# Side-chain swaps in a minibinder against a β-hydroxyacid dehydrogenase

The target is a 3-hydroxyisobutyrate dehydrogenase-like β-hydroxyacid dehydrogenase from Burkholderiaceae.

Target sequence: METGFCGPGLMGAPMIRHLLHAGHSVHLWNRTRAKAEALRAEGAHVVDTPRELAARCDAVLLCVADAAAVEQIVFGPAGLLDGGSRRGAPLARCLCRPRHAHG

Starting minibinder: PSRAQRAFVRLIEEIEANRQGPESRLERLGRRLHAVMRAMLGPAADGITVRVWRFRKSEDGPLLLVVIEFHPEEDSQ

Folding the sequences together gives this model.
Amino acid sequence: METGFCGPGLMGAPMIRHLLHAGHSVHLWNRTRAKAEALRAEGAHVVDTPRELAARCDAVLLCVADAAAVEQIVFGPAGLLDGGSRRGAPLARCLCRPRHAHG
Amino acid sequence: PSRAQRAFVRLIEEIEANRQGPESRLERLGRRLHAVMRAMLGPAADGITVRVWRFRKSEDGPLLLVVIEFHPEEDSQ
Repeated sequence: METGFCGPGLMGAPMIRHLLHAGHSVHLWNRTRAKAEALRAEGAHVVDTPRELAARCDAVLLCVADAAAVEQIVFGPAGLLDGGSRRGAPLARCLCRPRHAHG
Repeated sequence: PSRAQRAFVRLIEEIEANRQGPESRLERLGRRLHAVMRAMLGPAADGITVRVWRFRKSEDGPLLLVVIEFHPEEDSQ
């Protein structure tokens, strides 16, 4: 089970450790790389960009302090959806895709 | 590992297993995750929001994002 994780800070690191102890393959990214690197010794994989998380994982956890960080990680340069929904960013930001909207 | 910590892992596994499932189920799982995080973190979790987002990414299926947003400064007013 391949799980991506952004934000392995004070709150995120315990979550990552629980996933690792349960046998998950966890792939990490953090703006401050040293925080992600600290968990490599515990079995986590560290990637250079959020885009690499999206390439390797079907689910990514974001553990962040504000909505601006979410937007940067998801839609920013080399973000989770960079190259996929960046050209259609307004629609891709919908909490749930508007599957119920027809017409 | 505490009971809440084990529940956290189980909920993440359930959310991942429902990647292509009904949105209402993912929303319900997100609310359960919020409750588990409150048990795991105590008062620090009062400013936490949890959302599960699903984006179409490729023909292989959607990308699932579990967004855990912390607001400790706001909560500590």

All structures and binding effects described here come from computation, and none is an experimental measurement.

## 1. I68F

Computed binding goes up with I68F. Position 68 lies in the binder's second strand, whose backbone hydrogen-bonds here to target Leu62 and Val64. Isoleucine rests against target Met15. Phenylalanine keeps these interactions and also reaches Leu61, so its larger ring probably fills this hydrophobic patch more completely. The variant becomes the parent, the design on which further swaps are made.

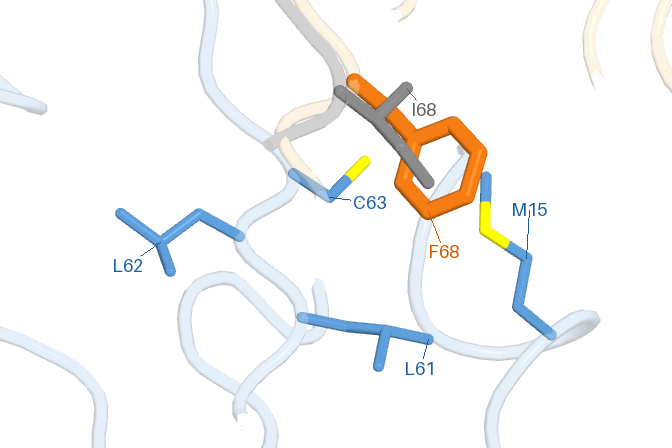
I68F beside target Met15, Leu61, Leu62 and Cys63, with the old side chain gray, the new one orange and target residues blue. Dashes in these pictures mark polar contacts in a single prediction; the discussion ignores those that don't recur across predictions.

## 2. R38F+F55D

The R38F+F55D variant is predicted to bind worse. Position 38, in the binder's second helix, has no lasting target contact with either side chain. In the first strand, Phe55 lies against target Leu81, Leu91 and Ala92, whereas aspartate retains only Leu81. Placing a short, charged group among nonpolar residues is the likelier cost, although the swaps are not separated here.

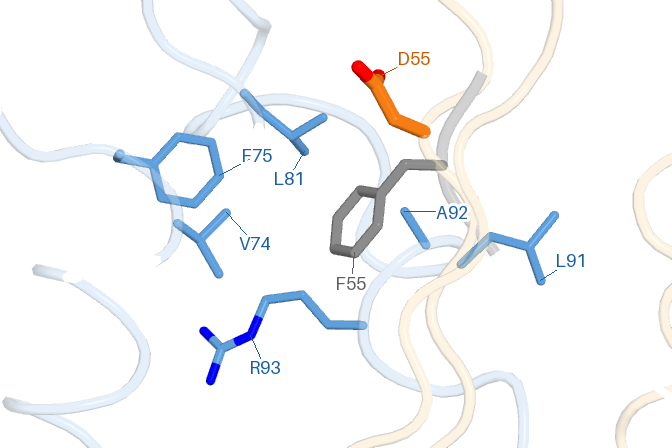
F55D with target Val74, Phe75, Leu81, Leu91, Ala92 and Arg93.

## 3. I12Y

Predicted affinity falls sharply with I12Y. Ile12, in the binder's first helix, sits against target Leu19 and Leu61. Tyrosine keeps Leu19 but leaves Leu61, extending toward Met1 and His24 and hydrogen-bonding to Thr3. The binder changes position, and its Glu16 loses its own hydrogen bond to Thr3. The ring seems too bulky for the site, and a new hydrogen bond does not make up for the disturbance.

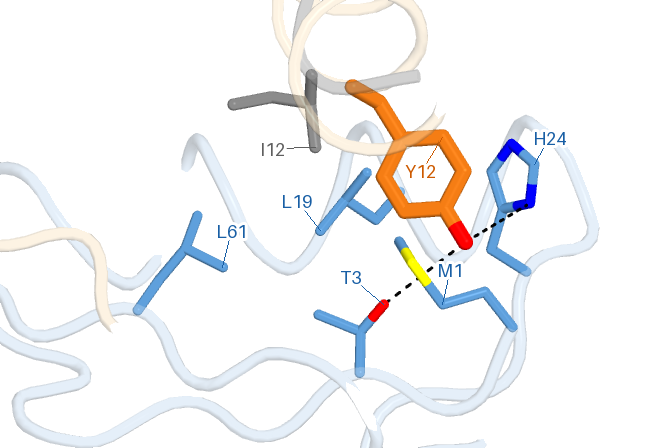
I12Y among target Met1, Thr3, Leu19, His24 and Leu61.

## 4. R38Y

R38Y is predicted to be neutral. Neither arginine nor tyrosine engages the target consistently from this helical position. Since an aromatic ring is tolerated here, suspicion in variant 2 falls more heavily on F55D.

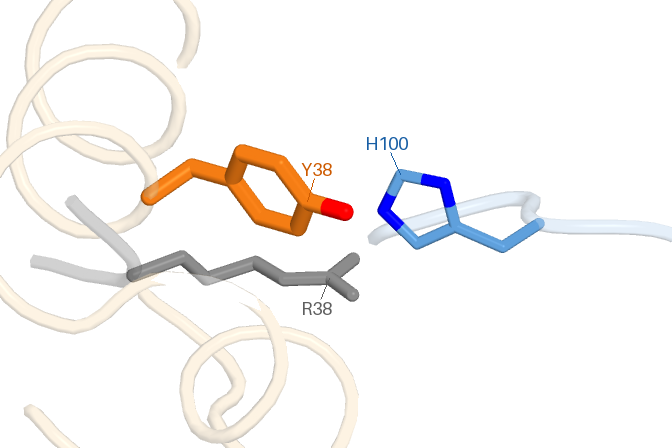
R38Y shown with target His100.

## 5. E13D

With E13D, computed binding is essentially unchanged. Glu13, in the binder's first helix, both leans on target His24 and hydrogen-bonds to it. The shorter aspartate gives up the packing but preserves the hydrogen bond, suggesting that the extra methylene contributes little. The parent keeps glutamate.

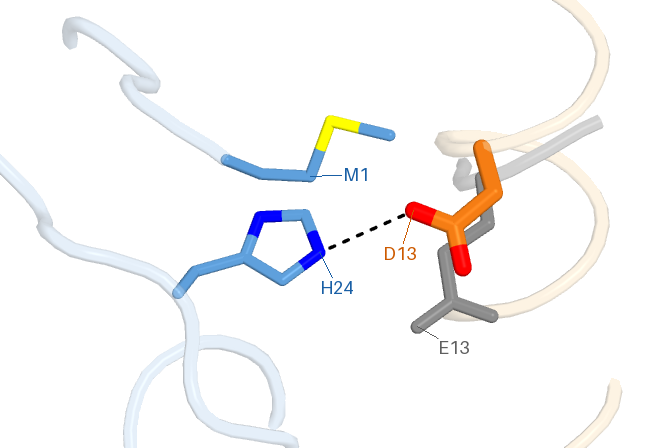
E13D near target Met1 and His24.

## 6. F55Y

The F55Y variant is predicted to bind about as well as the parent. Tyrosine stays on target Leu81 and exchanges Leu91 and Ala92 for Phe75, Gly88 and Pro90. This region apparently accommodates an aromatic ring in more than one way, with no net benefit from the hydroxyl. Phe55 stays.

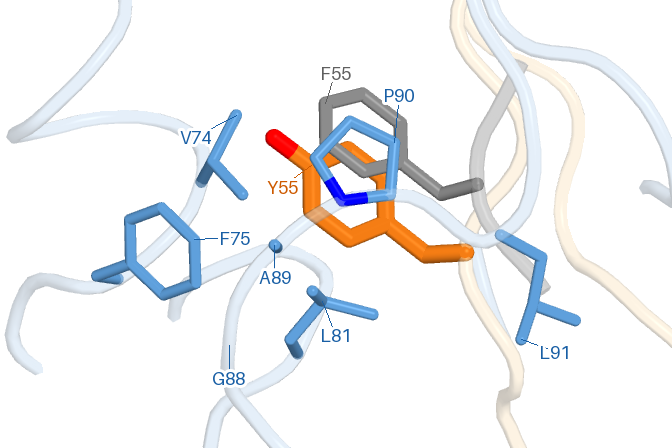
F55Y with target Phe75, Leu81, Gly88, Pro90 and Leu91.

## 7. R54I+F68Q

R54I+F68Q is expected to give a weaker binder. In the first strand, Arg54 only grazes target Ala92 and Arg93, and isoleucine finds a contact with Leu95. Gln68, however, abandons target Met15 and Leu61 for Ala67, and its backbone bonds to Leu62 and Val64 disappear as the binder moves. Losing both nonpolar packing and strand pairing plausibly outweighs anything Ile54 adds.

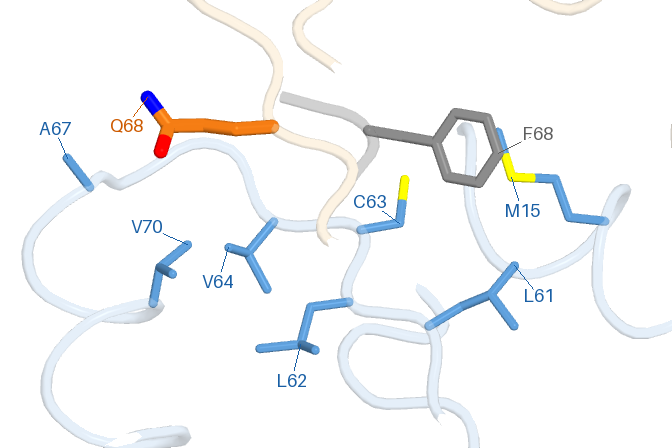
F68Q with target Met15, Leu61, Leu62, Val64 and Ala67.

## 8. F8Y+R51N

Computed binding goes down with F8Y+R51N. Phe8, in the binder's first helix, nestles against target Met15, His18 and Leu19. Tyrosine trades Leu19 for Pro14, the binder settles differently, and its Gln5 and Val9 lose interactions with target His18. Position 51, in the first strand, is marginal to the interface before and after. The hydroxyl may unseat the helix, though F8Y is not tested alone.

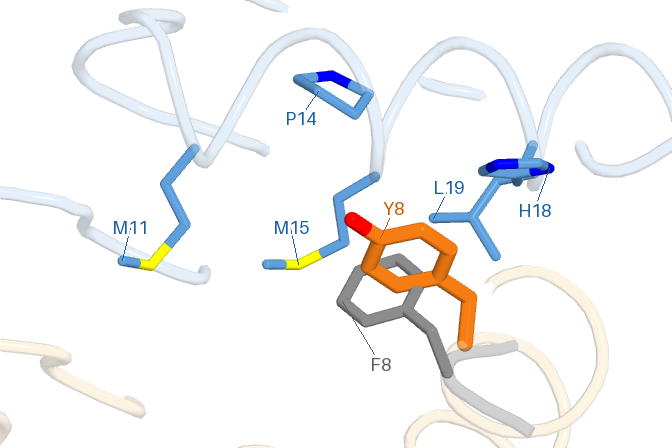
F8Y against target Pro14, Met15, His18 and Leu19.

## 9. F55L+F68Y

The combination F55L+F68Y is predicted to be deleterious. Leu55 keeps target Leu81 but not Leu91 or Ala92. Tyr68 loses target Met15, Leu61 and the backbone pairing, merely brushing Val64 in an altered binding geometry. The site that accepts phenylalanine may have no place for an added hydroxyl, but the smaller side chain at 55 could also contribute.

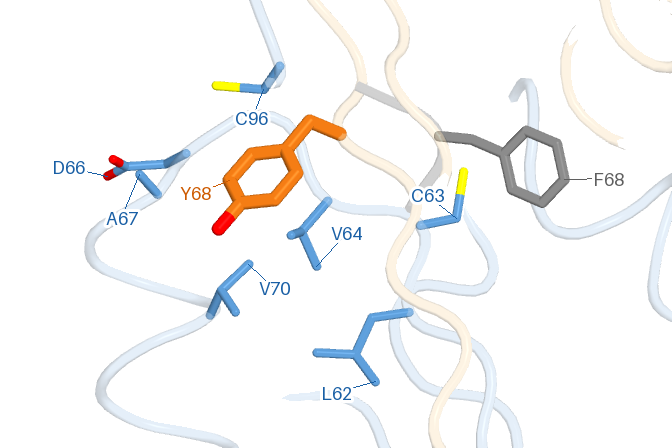
F68Y near target Leu62, Cys63, Val64, Asp66 and Ala67.

## 10. R51K+F68H

R51K+F68H is predicted to bind much worse. Arg51 has only glancing contact with target Cys94 and Arg97, and lysine makes no persistent contact. His68 maintains the backbone bonds to target Leu62 and Val64, but its smaller, more polar ring no longer meets Met15 or Leu61. If this is the main cause, strand pairing alone cannot replace hydrophobic packing at 68.

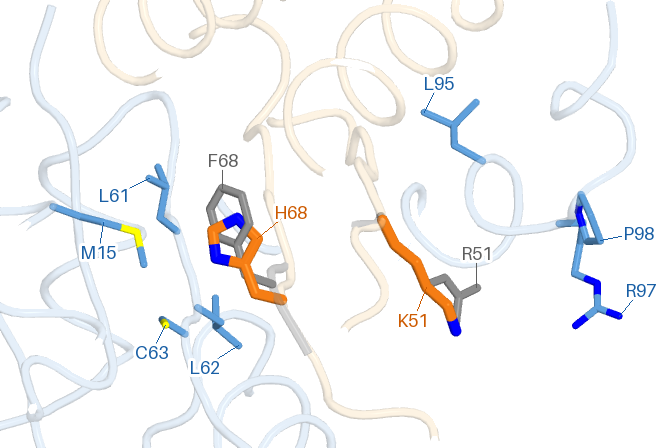
F68H and R51K with target Met15, Leu61, Leu62, Leu95 and Arg97.

## 11. R51Y

Predicted affinity holds steady with R51Y. Tyrosine lies against target Leu95, while binder Glu23, Leu26 and Val52 lose touch with that residue, so contacts are largely redistributed. Tolerance of so different a side chain at 51 is consistent with positions 8 and 68 driving the results of variants 8 and 10. The parent still carries only I68F.

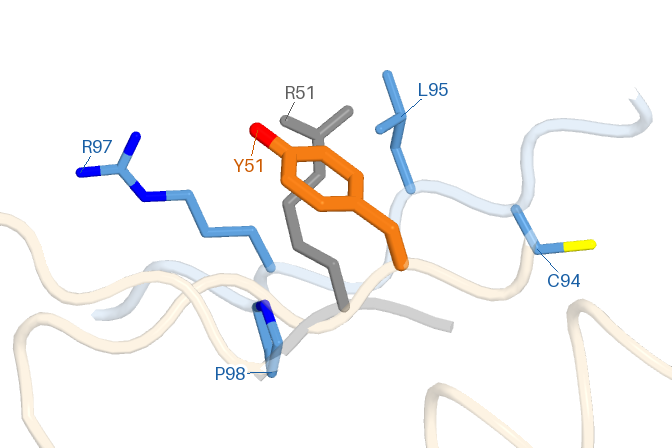
R51Y beside target Cys94, Leu95, Arg97 and Pro98.

## 12. E16R+V66I

The E16R+V66I variant is expected to be a stronger binder. Glu16, in the first helix, contacts target Met1 and Ala59 and hydrogen-bonds to Thr3. Arginine preserves all this, adds packing and a hydrogen bond to the backbone of Glu2, and forms a salt bridge with Asp58. In the second strand, Ile66 behaves like valine, pairing with target Val60 and Leu62 and touching Leu61.

A positive charge beside acidic target residues is the more evident explanation, although a contribution from Ile66 cannot be excluded. Both swaps enter the parent.

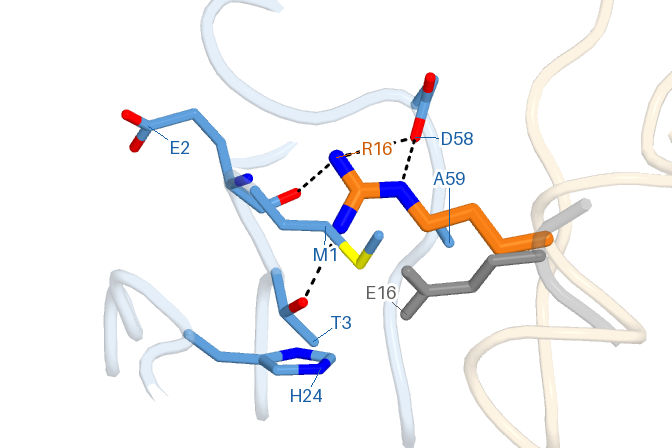
E16R among target Met1, Glu2, Thr3, Asp58 and Ala59.

## 13. L41Y+E69L

Predicted affinity rises with L41Y+E69L. Leu41, in the binder's second helix, touches target Met11. Tyrosine keeps that contact, reaches Met15 and hydrogen-bonds to the Met11 backbone, so here a hydroxyl has a partner available. In the second strand, Glu69 hydrogen-bonds to the backbone of target Ala67 but sits against the like-charged Asp66. Leucine sacrifices that bond and spreads across Val64, Ala65, Asp66 and Ala67.

Broader packing and relief of charge repulsion could both help, and the gain cannot be assigned to either swap. Both are carried forward.

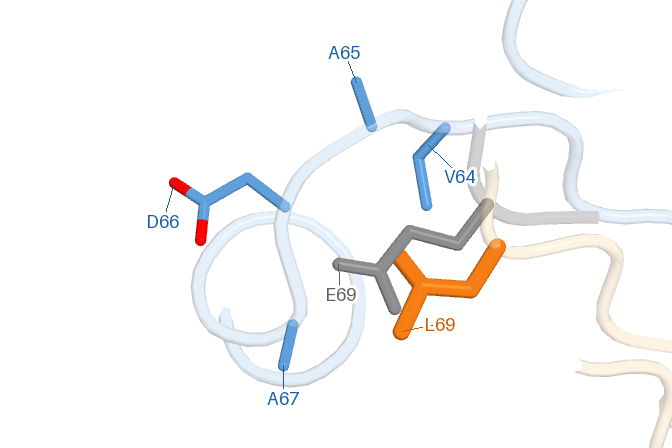
E69L along target Val64, Ala65, Asp66 and Ala67.

## 14. H34M+R51T

H34M+R51T leaves computed binding about where it was. His34, in the second helix, makes no regular target contact, whereas methionine reaches Cys96. Thr51 skims target Arg93 in place of the light contacts of arginine with Cys94, Leu95 and Pro98. The binder repositions, and its Trp53 moves from target Cys94 and Leu95 to Pro90. These exchanges appear to balance, and neither swap is kept.

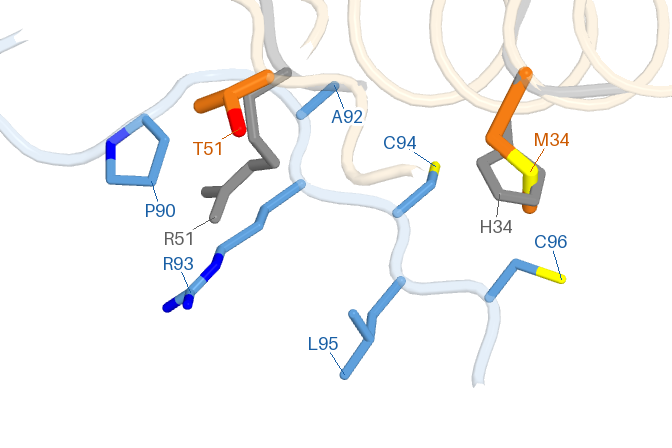
R51T and H34M, with the old binder overlaid on the new pose, near target Pro90, Arg93, Cys94, Leu95 and Cys96.

## 15. G30A+L64I

The predicted effect of G30A+L64I is neutral. Position 30, in the second helix, stays clear of the target. In the second strand, Ile64 reproduces the backbone bonds of leucine to target Asp58 and Val60 and its contact with Ala59. The branching of this side chain seems unimportant, and the parent stands.

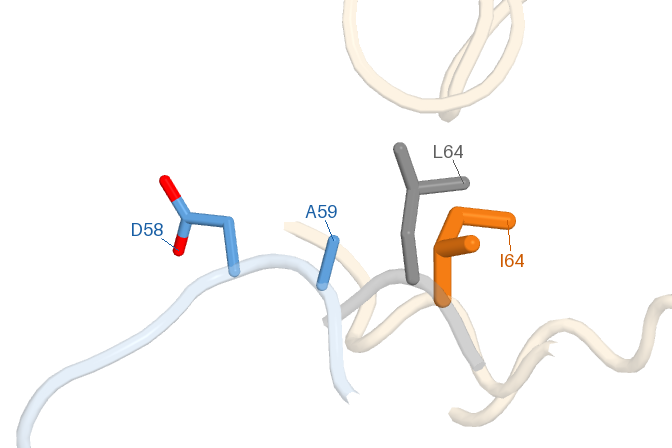
L64I next to target Asp58 and Ala59.

## 16. L64P+L69I

L64P+L69I is predicted to bind neither better nor worse. Proline, which lacks an amide hydrogen, loses the backbone bond to target Asp58 but retains the bond to Val60 and the contact with Ala59. Ile69 covers only target Ala65 and Asp66. The binder also shifts, and its Arg16 lets go of target Thr3. The contacts do not explain why these losses cost so little. Neither swap is adopted.

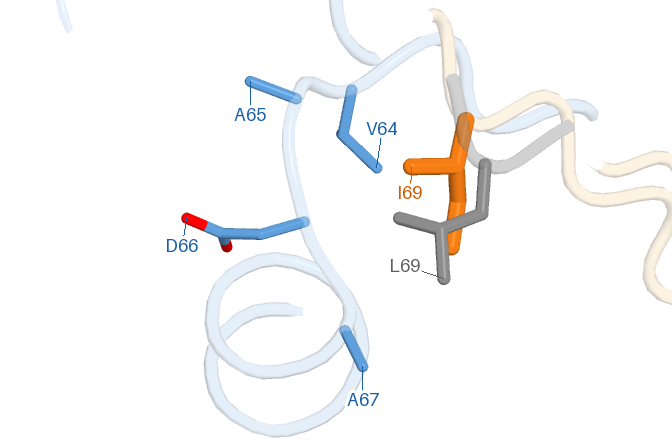
L69I with target Val64, Ala65, Asp66 and Ala67.

## The final design and what the target favors

The best design is variant 13, which carries E16R+L41Y+V66I+F68F's companion swap E69L alongside I68F, making five changes: E16R+L41Y+V66I+I68F+E69L. It is predicted to bind far better than the starting minibinder, and its interface is modelled with confidence.

Final sequence: PSRAQRAFVRLIEEIRANRQGPESRLERLGRRLHAVMRAMYGPAADGITVRVWRFRKSEDGPLLLIVFLFHPEEDSQ

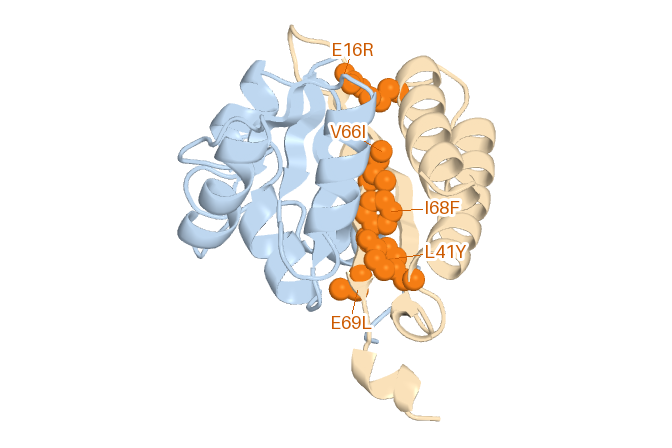
The whole final complex, with the target pale blue, the binder pale orange and side chains that differ from the start as orange spheres.

The predictions favor a binder strand that pairs with the target backbone from Asp58 to Val64, using positions 64, 66, 68 and 70. Beside it, target Met15, Leu19 and Leu61 call for well-fitted nonpolar side chains: phenylalanine at binder positions 8 and 68, and a compact aliphatic residue such as isoleucine at 12. Phe68 is the only improvement demonstrated by a single swap.

Around this core, the favored binder has arginine at 16 facing target Glu2 and Asp58, isoleucine at 66, tyrosine at 41 bonding to the target Met11 backbone, and leucine at 69 beside target Asp66, though each was introduced with a second swap. Binder position 55 accepts either aromatic residue tried, position 13 accepts either acid, and positions 30, 34, 38 and 51 offer little predicted gain with the residues tested.

The clearest thing to avoid is the bulk of tyrosine at binder position 12. The paired swaps also argue against more polar side chains at 8 and 68, even a single added hydroxyl, and against a negative charge at 55.